A minibinder against D,D-heptose 1,7-bisphosphate phosphatase

The starting design was a 72-residue minibinder that sat with two helices against a target helix and a short strand paired with a target strand. Its target was D,D-heptose 1,7-bisphosphate phosphatase from Planctomycetota. All structures and binding effects here were computed, and none was tested by experiment.

Target sequence: MPCRAVFLDRDGVLCEDRADYVKSWAEWRWVAGTLEGAAALARAGRRLVVITNQACVGKGIVPRTTLDEIHARMEADFAAAGAPLAGVYVCPHTEADACDCRKPKPGLLLAAARDLDLDLAASAFVGDNLRDREAALASGVGRFVLVLTGQGTRWAGEARARGLEVPAAPDLRAAAEMILKQ

Starting binder sequence: DDEAERKRREIRALLQVLENKLSRKRGYRWADGDHNSFIRTLIRLLVELIAESGDGEDAAQLRALIAEYAAQ

Co-folded model of the target and the binder:
């Protein structure tokens, strides 16, 4: 039977967003509430999957090997918090590359669902940007929650300006509560 | 929780991540399907950390996982 997942954007949701990119583990700063929210979701039986655009790689700013180191340490911290990740899916492309995987396109979500046997319609995506919502809609992920960490306050304002009703939470801990109550 | 204990917990967690990636060969994926970059990087990181802060049991576990990877 396919499993329910919670898909997680990285920047602004897990770590503090940096305009100059996270270029090493020393620059990584956990967003408050994230590991607690992740642990609650894992205890409730959700598979946790990170879906991330990392155009810094396509731009030549951060090598793949550096990003692999960052993500290895991120995965270790998740595991130590009782919230091991089922997957991490990375798009290295810039917008100019016109790929099928860079959010808001659904390619990484669809790959995760195939690889991990996930029930997208019963799954949620938590992000700080409306492009994450569009990727969720395009893939068939059943729920989207906007967190107000990272760029989330800006994108909540944009959603209101567009007349969109977008469920929002102050952080991943609160988003986890919303997801688990239904 | 002192620095030495934190580093030992990190080593054990990274060894578990490596073991999981080798047994399943999924759950980390660049858009082009590459997962070997991650596995090789994780091995290199573990070599450095174990040399600095690990013990013989950690080293033995890593050697076994490297042999498993090489056999694939």

The binder's first helix laid Ala13, Leu14 and Val17 against target Ala72, Glu75 and Ala76, flanked by salt bridges from Glu10 to target Arg73 and from Lys21 to target Glu75. The binder backbone from Gly27 to Ala31 hydrogen-bonded to target Val88 and Val90. Binder Tyr28, Trp30, Ser37 and Phe38 gathered around target Asp68, while Asp32 and Asp34 paired with target Arg64. Each design below added binder mutations to the parent sequence, meaning the best one up to that point.

1. K21R with L45Y was predicted to weaken binding greatly. Arg21 kept the salt bridge to target Glu75 and added a hydrogen bond to the backbone of target Leu85. In the second helix, Tyr45 lay against target Arg73 as leucine had, and also hydrogen-bonded to it. Only the packing of Trp30 against target Asp68 was lost, so the contacts did not explain so large a drop.

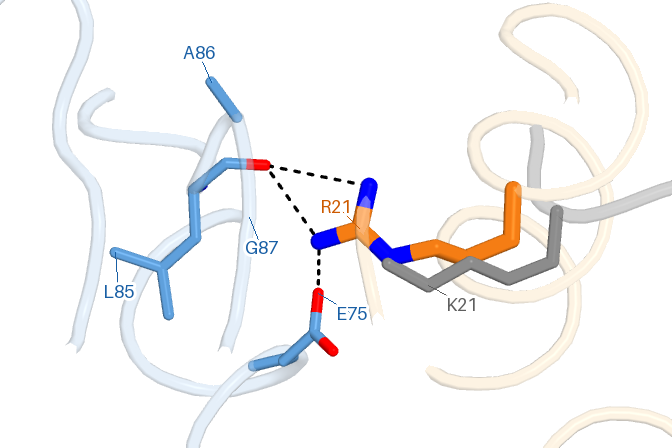
K21R beside target Glu75 and Leu85, with the old side chain in gray, the new one in orange and target residues in blue. Throughout, dashed lines are the polar contacts of just the one model drawn; the text follows the consensus of the predictions, so the two can differ.

2. E10L with R29H was predicted to be neutral. Leu10 traded the salt bridge to target Arg73 for simple packing. On the strand, His29 still bonded to the backbone of target Val88 and Val90, but gave up arginine's contact with target Tyr89 and salt bridge to Asp115. Removing a positive charge near target Arg114 may have offset those losses. Neither mutation was kept.

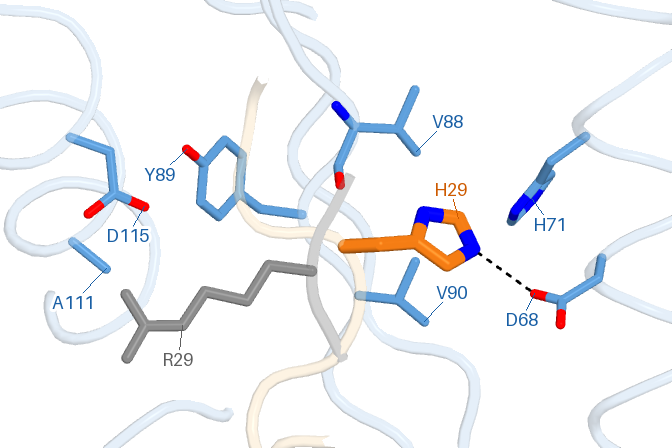
R29H with target Val88, Tyr89, Val90 and Asp115.

3. E10L alone left computed binding about the same. Leucine again rested against target Arg73, and binder Leu42 reached target Ala72 while Leu45 left target Arg73. The glutamate's salt bridge was apparently worth about as much as the packing that replaced it, and the parent sequence stayed unchanged.

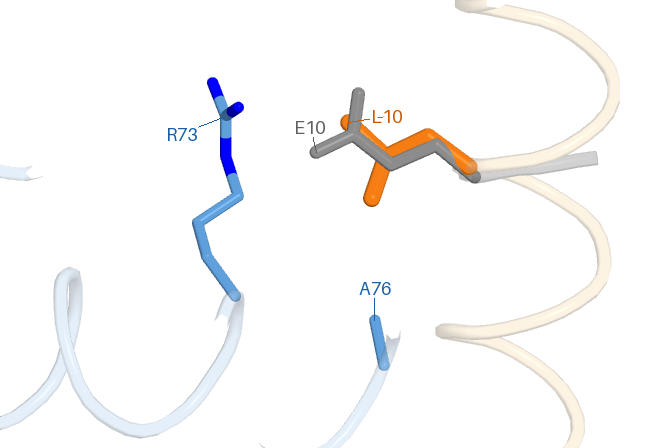
E10L beside target Arg73 and Ala76.

4. W30E with H35Q was disfavored by the calculation. Trp30 had nestled among target Val57, Arg64, Leu67, Val90 and Pro92 and hydrogen-bonded to target Asp68. Glutamate formed a salt bridge with target Arg64, but abandoned the hydrophobic contacts and brought a like charge near that aspartate. Binder position 35 had no lasting contact either way, making the lost ring the likelier cause.

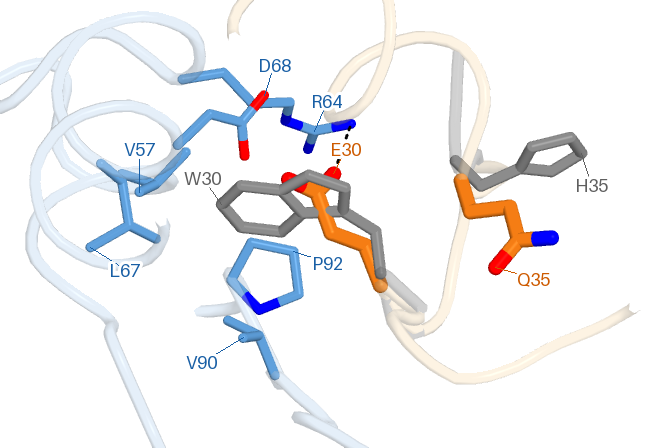
W30E and H35Q, with target Val57, Arg64, Leu67, Asp68, Val90 and Pro92.

5. With G27W and D32Y, computed binding went down sharply. Trp27 reached target Asp115 and Leu116 but lost glycine's backbone bond to target Val88. In the following loop, Tyr32 touched target Pro92 in place of the salt bridge to Arg64, and binder Ser37 lost its bond to target Asp68. New aromatic packing seemed a poor exchange for these polar links, though neither mutation was isolated.

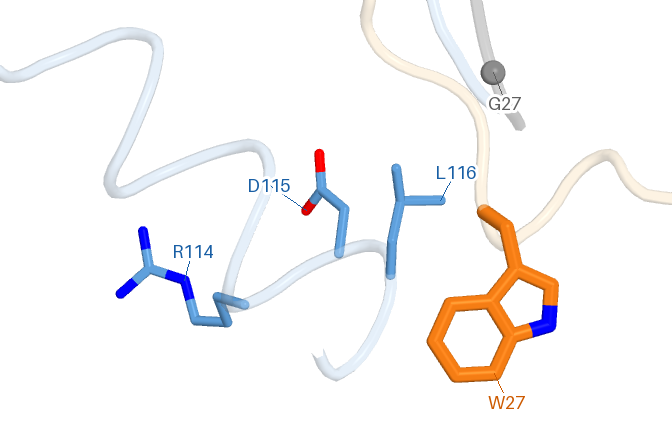
G27W near target Arg114, Asp115 and Leu116, with the old binder overlaid on the new pose.

6. A13V with K21V was predicted to be deleterious. Val13 met target Ala76 just as alanine had, whereas the short, uncharged Val21 lost the salt bridge to target Glu75 and found no replacement. That loss was a plausible cause, although two beta-branched residues may also have suited the binder's first helix poorly.

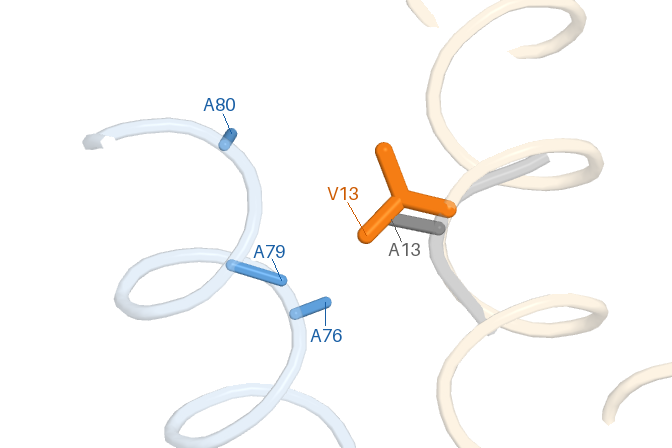
A13V beside target Ala76, Ala79 and Ala80.

7. E3P with R26S was predicted to strengthen binding. Binder position 3, at the start of the first helix, stayed clear of the target. In the loop before the strand, Arg26 had only grazed target Asp115 and Leu116, while Ser26 settled against target Ala86. The smaller residue may have let the loop sit closer, though proline could also have contributed. This design became the parent sequence.

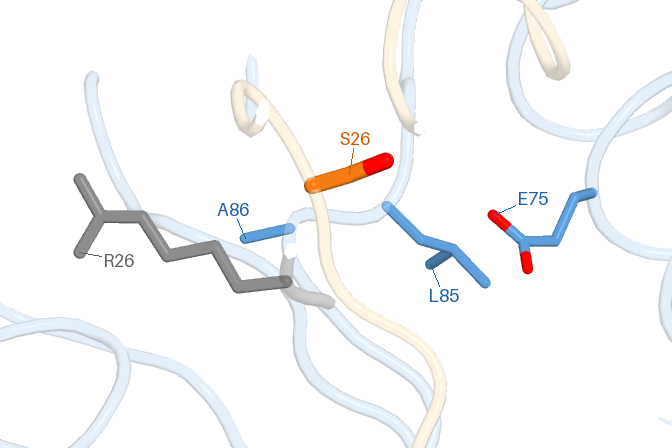
R26S near target Glu75, Leu85 and Ala86, with the old binder overlaid on the new pose.

8. G27R was favored by the calculation. Arg27 retained the backbone bonds that glycine made to target Ala86 and Val88 in this parent. Its side chain lay along target Asp115 and Leu116 and formed a salt bridge with the aspartate, while binder Ser26 gained a bond to the backbone of target Leu85. Tryptophan had reached the same patch, so arginine's advantage probably lay in supplying a complementary charge with the strand pairing intact. The mutation was carried forward.

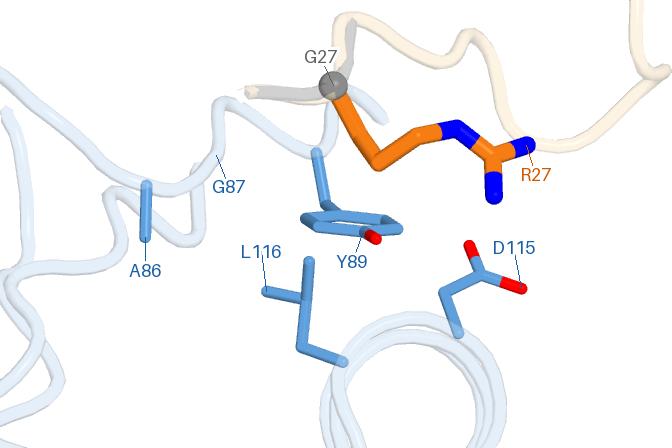
G27R with target Ala86, Tyr89, Asp115 and Leu116.

9. L14Q with R27K was predicted to weaken binding severely. The binder could not be placed reliably, so no new contacts could be read. In the parent, Leu14 covered target Ala72 and Ala76, a nonpolar surface that would be expected to suit glutamine poorly. Lysine kept the charge at binder position 27 but might not have reproduced arginine's fit against target Asp115. Either change could have been responsible.

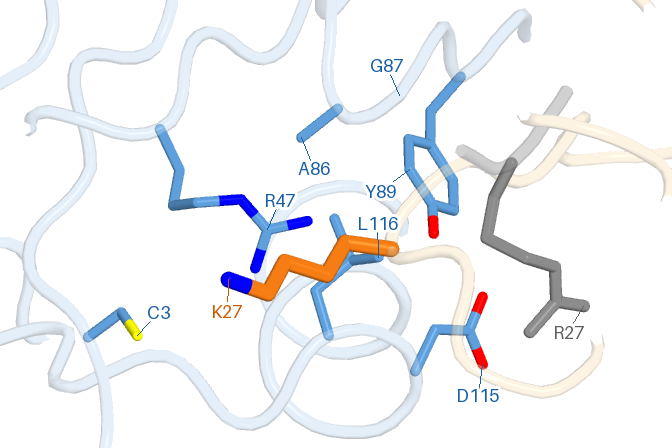
R27K overlaid on the earlier design's pose, near target Ala86, Tyr89, Asp115 and Leu116.

10. With E10L and K25E, computed binding went up. Leu10 again replaced a salt bridge with packing against target Arg73. Lys25 had only brushed target Arg47 and Ala86, whereas Glu25 made a backbone hydrogen bond with that arginine. Binder Arg27 gained a bond to the backbone of target Asp115, and Asp34 regained its salt bridge to target Arg64. Since E10L had been neutral in an earlier parent, the charge reversal near target Arg47 was the likelier contributor, but it was never tried alone. Both mutations entered the parent sequence.

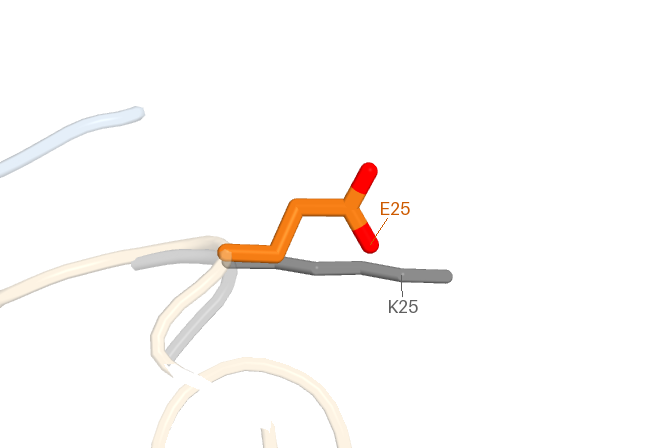
K25E, with no target residue near enough to be drawn.

11. W30K with A31D was predicted to be deleterious. Lys30 made none of tryptophan's contacts, and Asp31 lost alanine's backbone bond to target Val90 and its contact with target Cys101. The binder shifted, and its Glu25 and Ser26 let go of target Arg47, Leu85 and Ala86. New packing elsewhere, including Phe38 against target Glu75, apparently did not compensate.

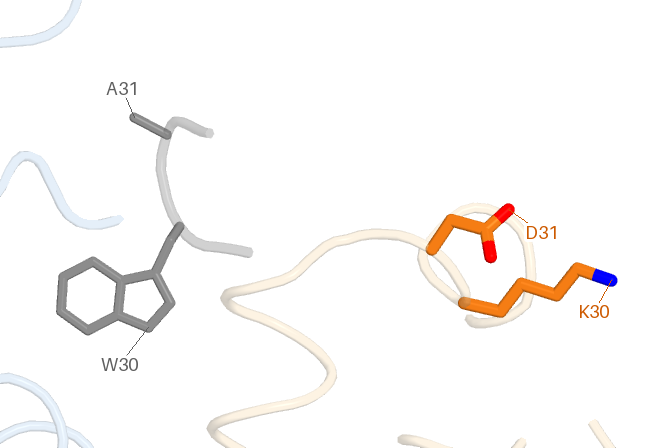
W30K and A31D, with the old binder overlaid on the new pose and no target residue within drawing range.

12. The pair W30K and A70E was disfavored by the calculation. Binder position 70, in the third helix, did not engage the target before or after. Lys30 again lost hold of the tryptophan's site, the binder moved, and the same loop contacts disappeared. That repetition pointed to the shared mutation, W30K.

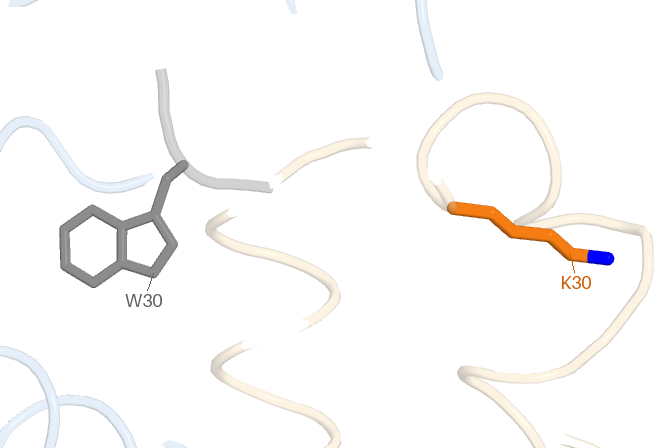
W30K, with the old binder overlaid on the new pose and no target residue close enough to show.

13. W30K with S37P sent computed binding far down. No dependable placement of the binder emerged. In the parent, both Trp30 and Ser37 hydrogen-bonded to target Asp68. Proline has neither a hydroxyl nor a backbone amide hydrogen to donate, and it may also have distorted the binder's second helix, compounding the loss of tryptophan.

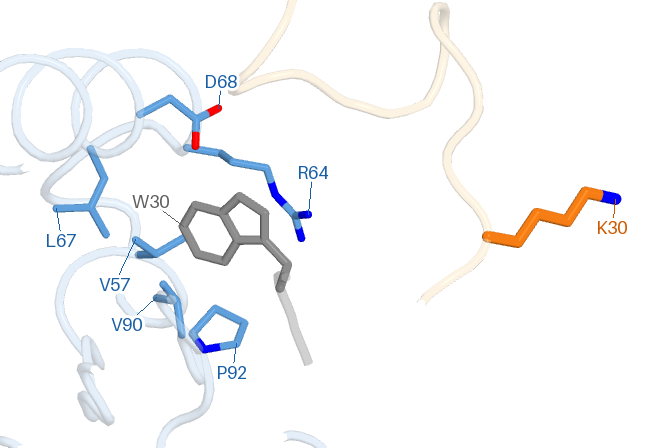
W30K overlaid on the earlier design's pose, among target Val57, Arg64, Leu67, Asp68, Val90 and Pro92.

14. A31D with E68I was predicted to weaken binding. Asp31 kept the backbone bond to target Val90 and the contact with Cys101, and also touched target His93. However, binder Asp34 lost its salt bridge to target Arg64, perhaps because another negative charge unsettled an already acidic loop. The binder's own position 68 stayed off the interface, but an effect on its third helix could not be excluded.

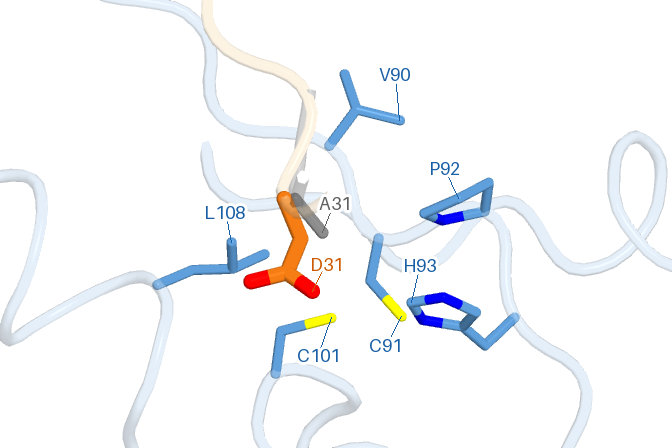
A31D beside target Val90, Pro92, His93 and Cys101.

15. W30K alone lowered computed binding. Lysine found no stable partner where tryptophan had sat, the binder shifted, and its Glu25 and Ser26 lost their contacts. This mutation was thus enough to produce the shift seen in designs 11 and 12, and the deeper drop in design 13 implicated S37P. A flexible, charged chain presumably could not replace a broad ring at this largely hydrophobic site.

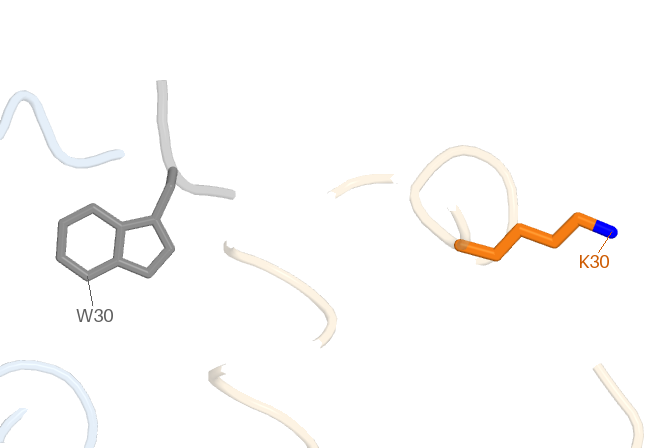
W30K as a single mutation, with the old binder overlaid on the new pose and no target residue near enough to draw.

The best overall was design 10, which carried E3P, E10L, K25E, R26S and G27R. Its interface was modeled with confidence, and it was predicted to bind far better than the starting design.

Final binder sequence: DDPAERKRRLIRALLQVLENKLSRESRYRWADGDHNSFIRTLIRLLVELIAESGDGEDAAQLRALIAEYAAQ

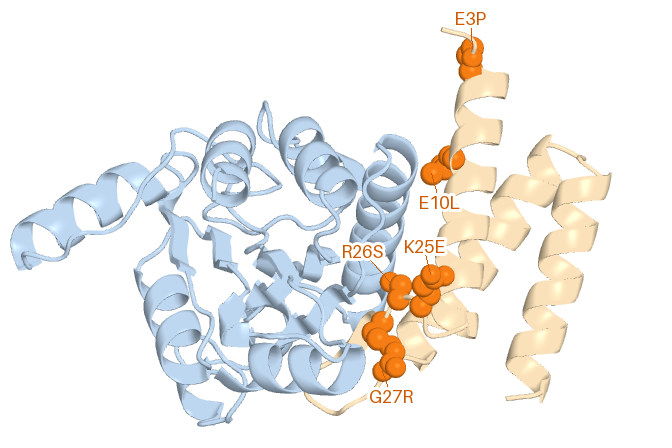
The final complex, with the target in pale blue, the binder in pale orange and side chains that differ from the start as orange spheres.

The predictions favored a binder whose backbone at positions 27 to 31 paired with target Ala86, Val88 and Val90. The clearest side-chain preferences were tryptophan at 30, filling the hydrophobic site and bonding to target Asp68, and arginine at 27, reaching target Asp115. Position 29 appeared to tolerate histidine, and position 10 accepted glutamate or leucine.

On the less certain evidence of paired mutations, the predictions favored a binder with nonpolar Leu14 over the target's alanines, Lys21 facing target Glu75, an acidic residue at 25, small residues at 26 and 31, Asp32 beside target Arg64, and Ser37 donating a hydrogen bond to target Asp68. Binder Tyr28 and Phe38 lay against target His71 but were never varied.

The calculations argued most consistently against a charged residue at binder position 30. They also disfavored proline at 37, and designs that put a polar residue at 14, combined Arg21 with Tyr45, or traded strand pairing and salt bridges for aromatic bulk.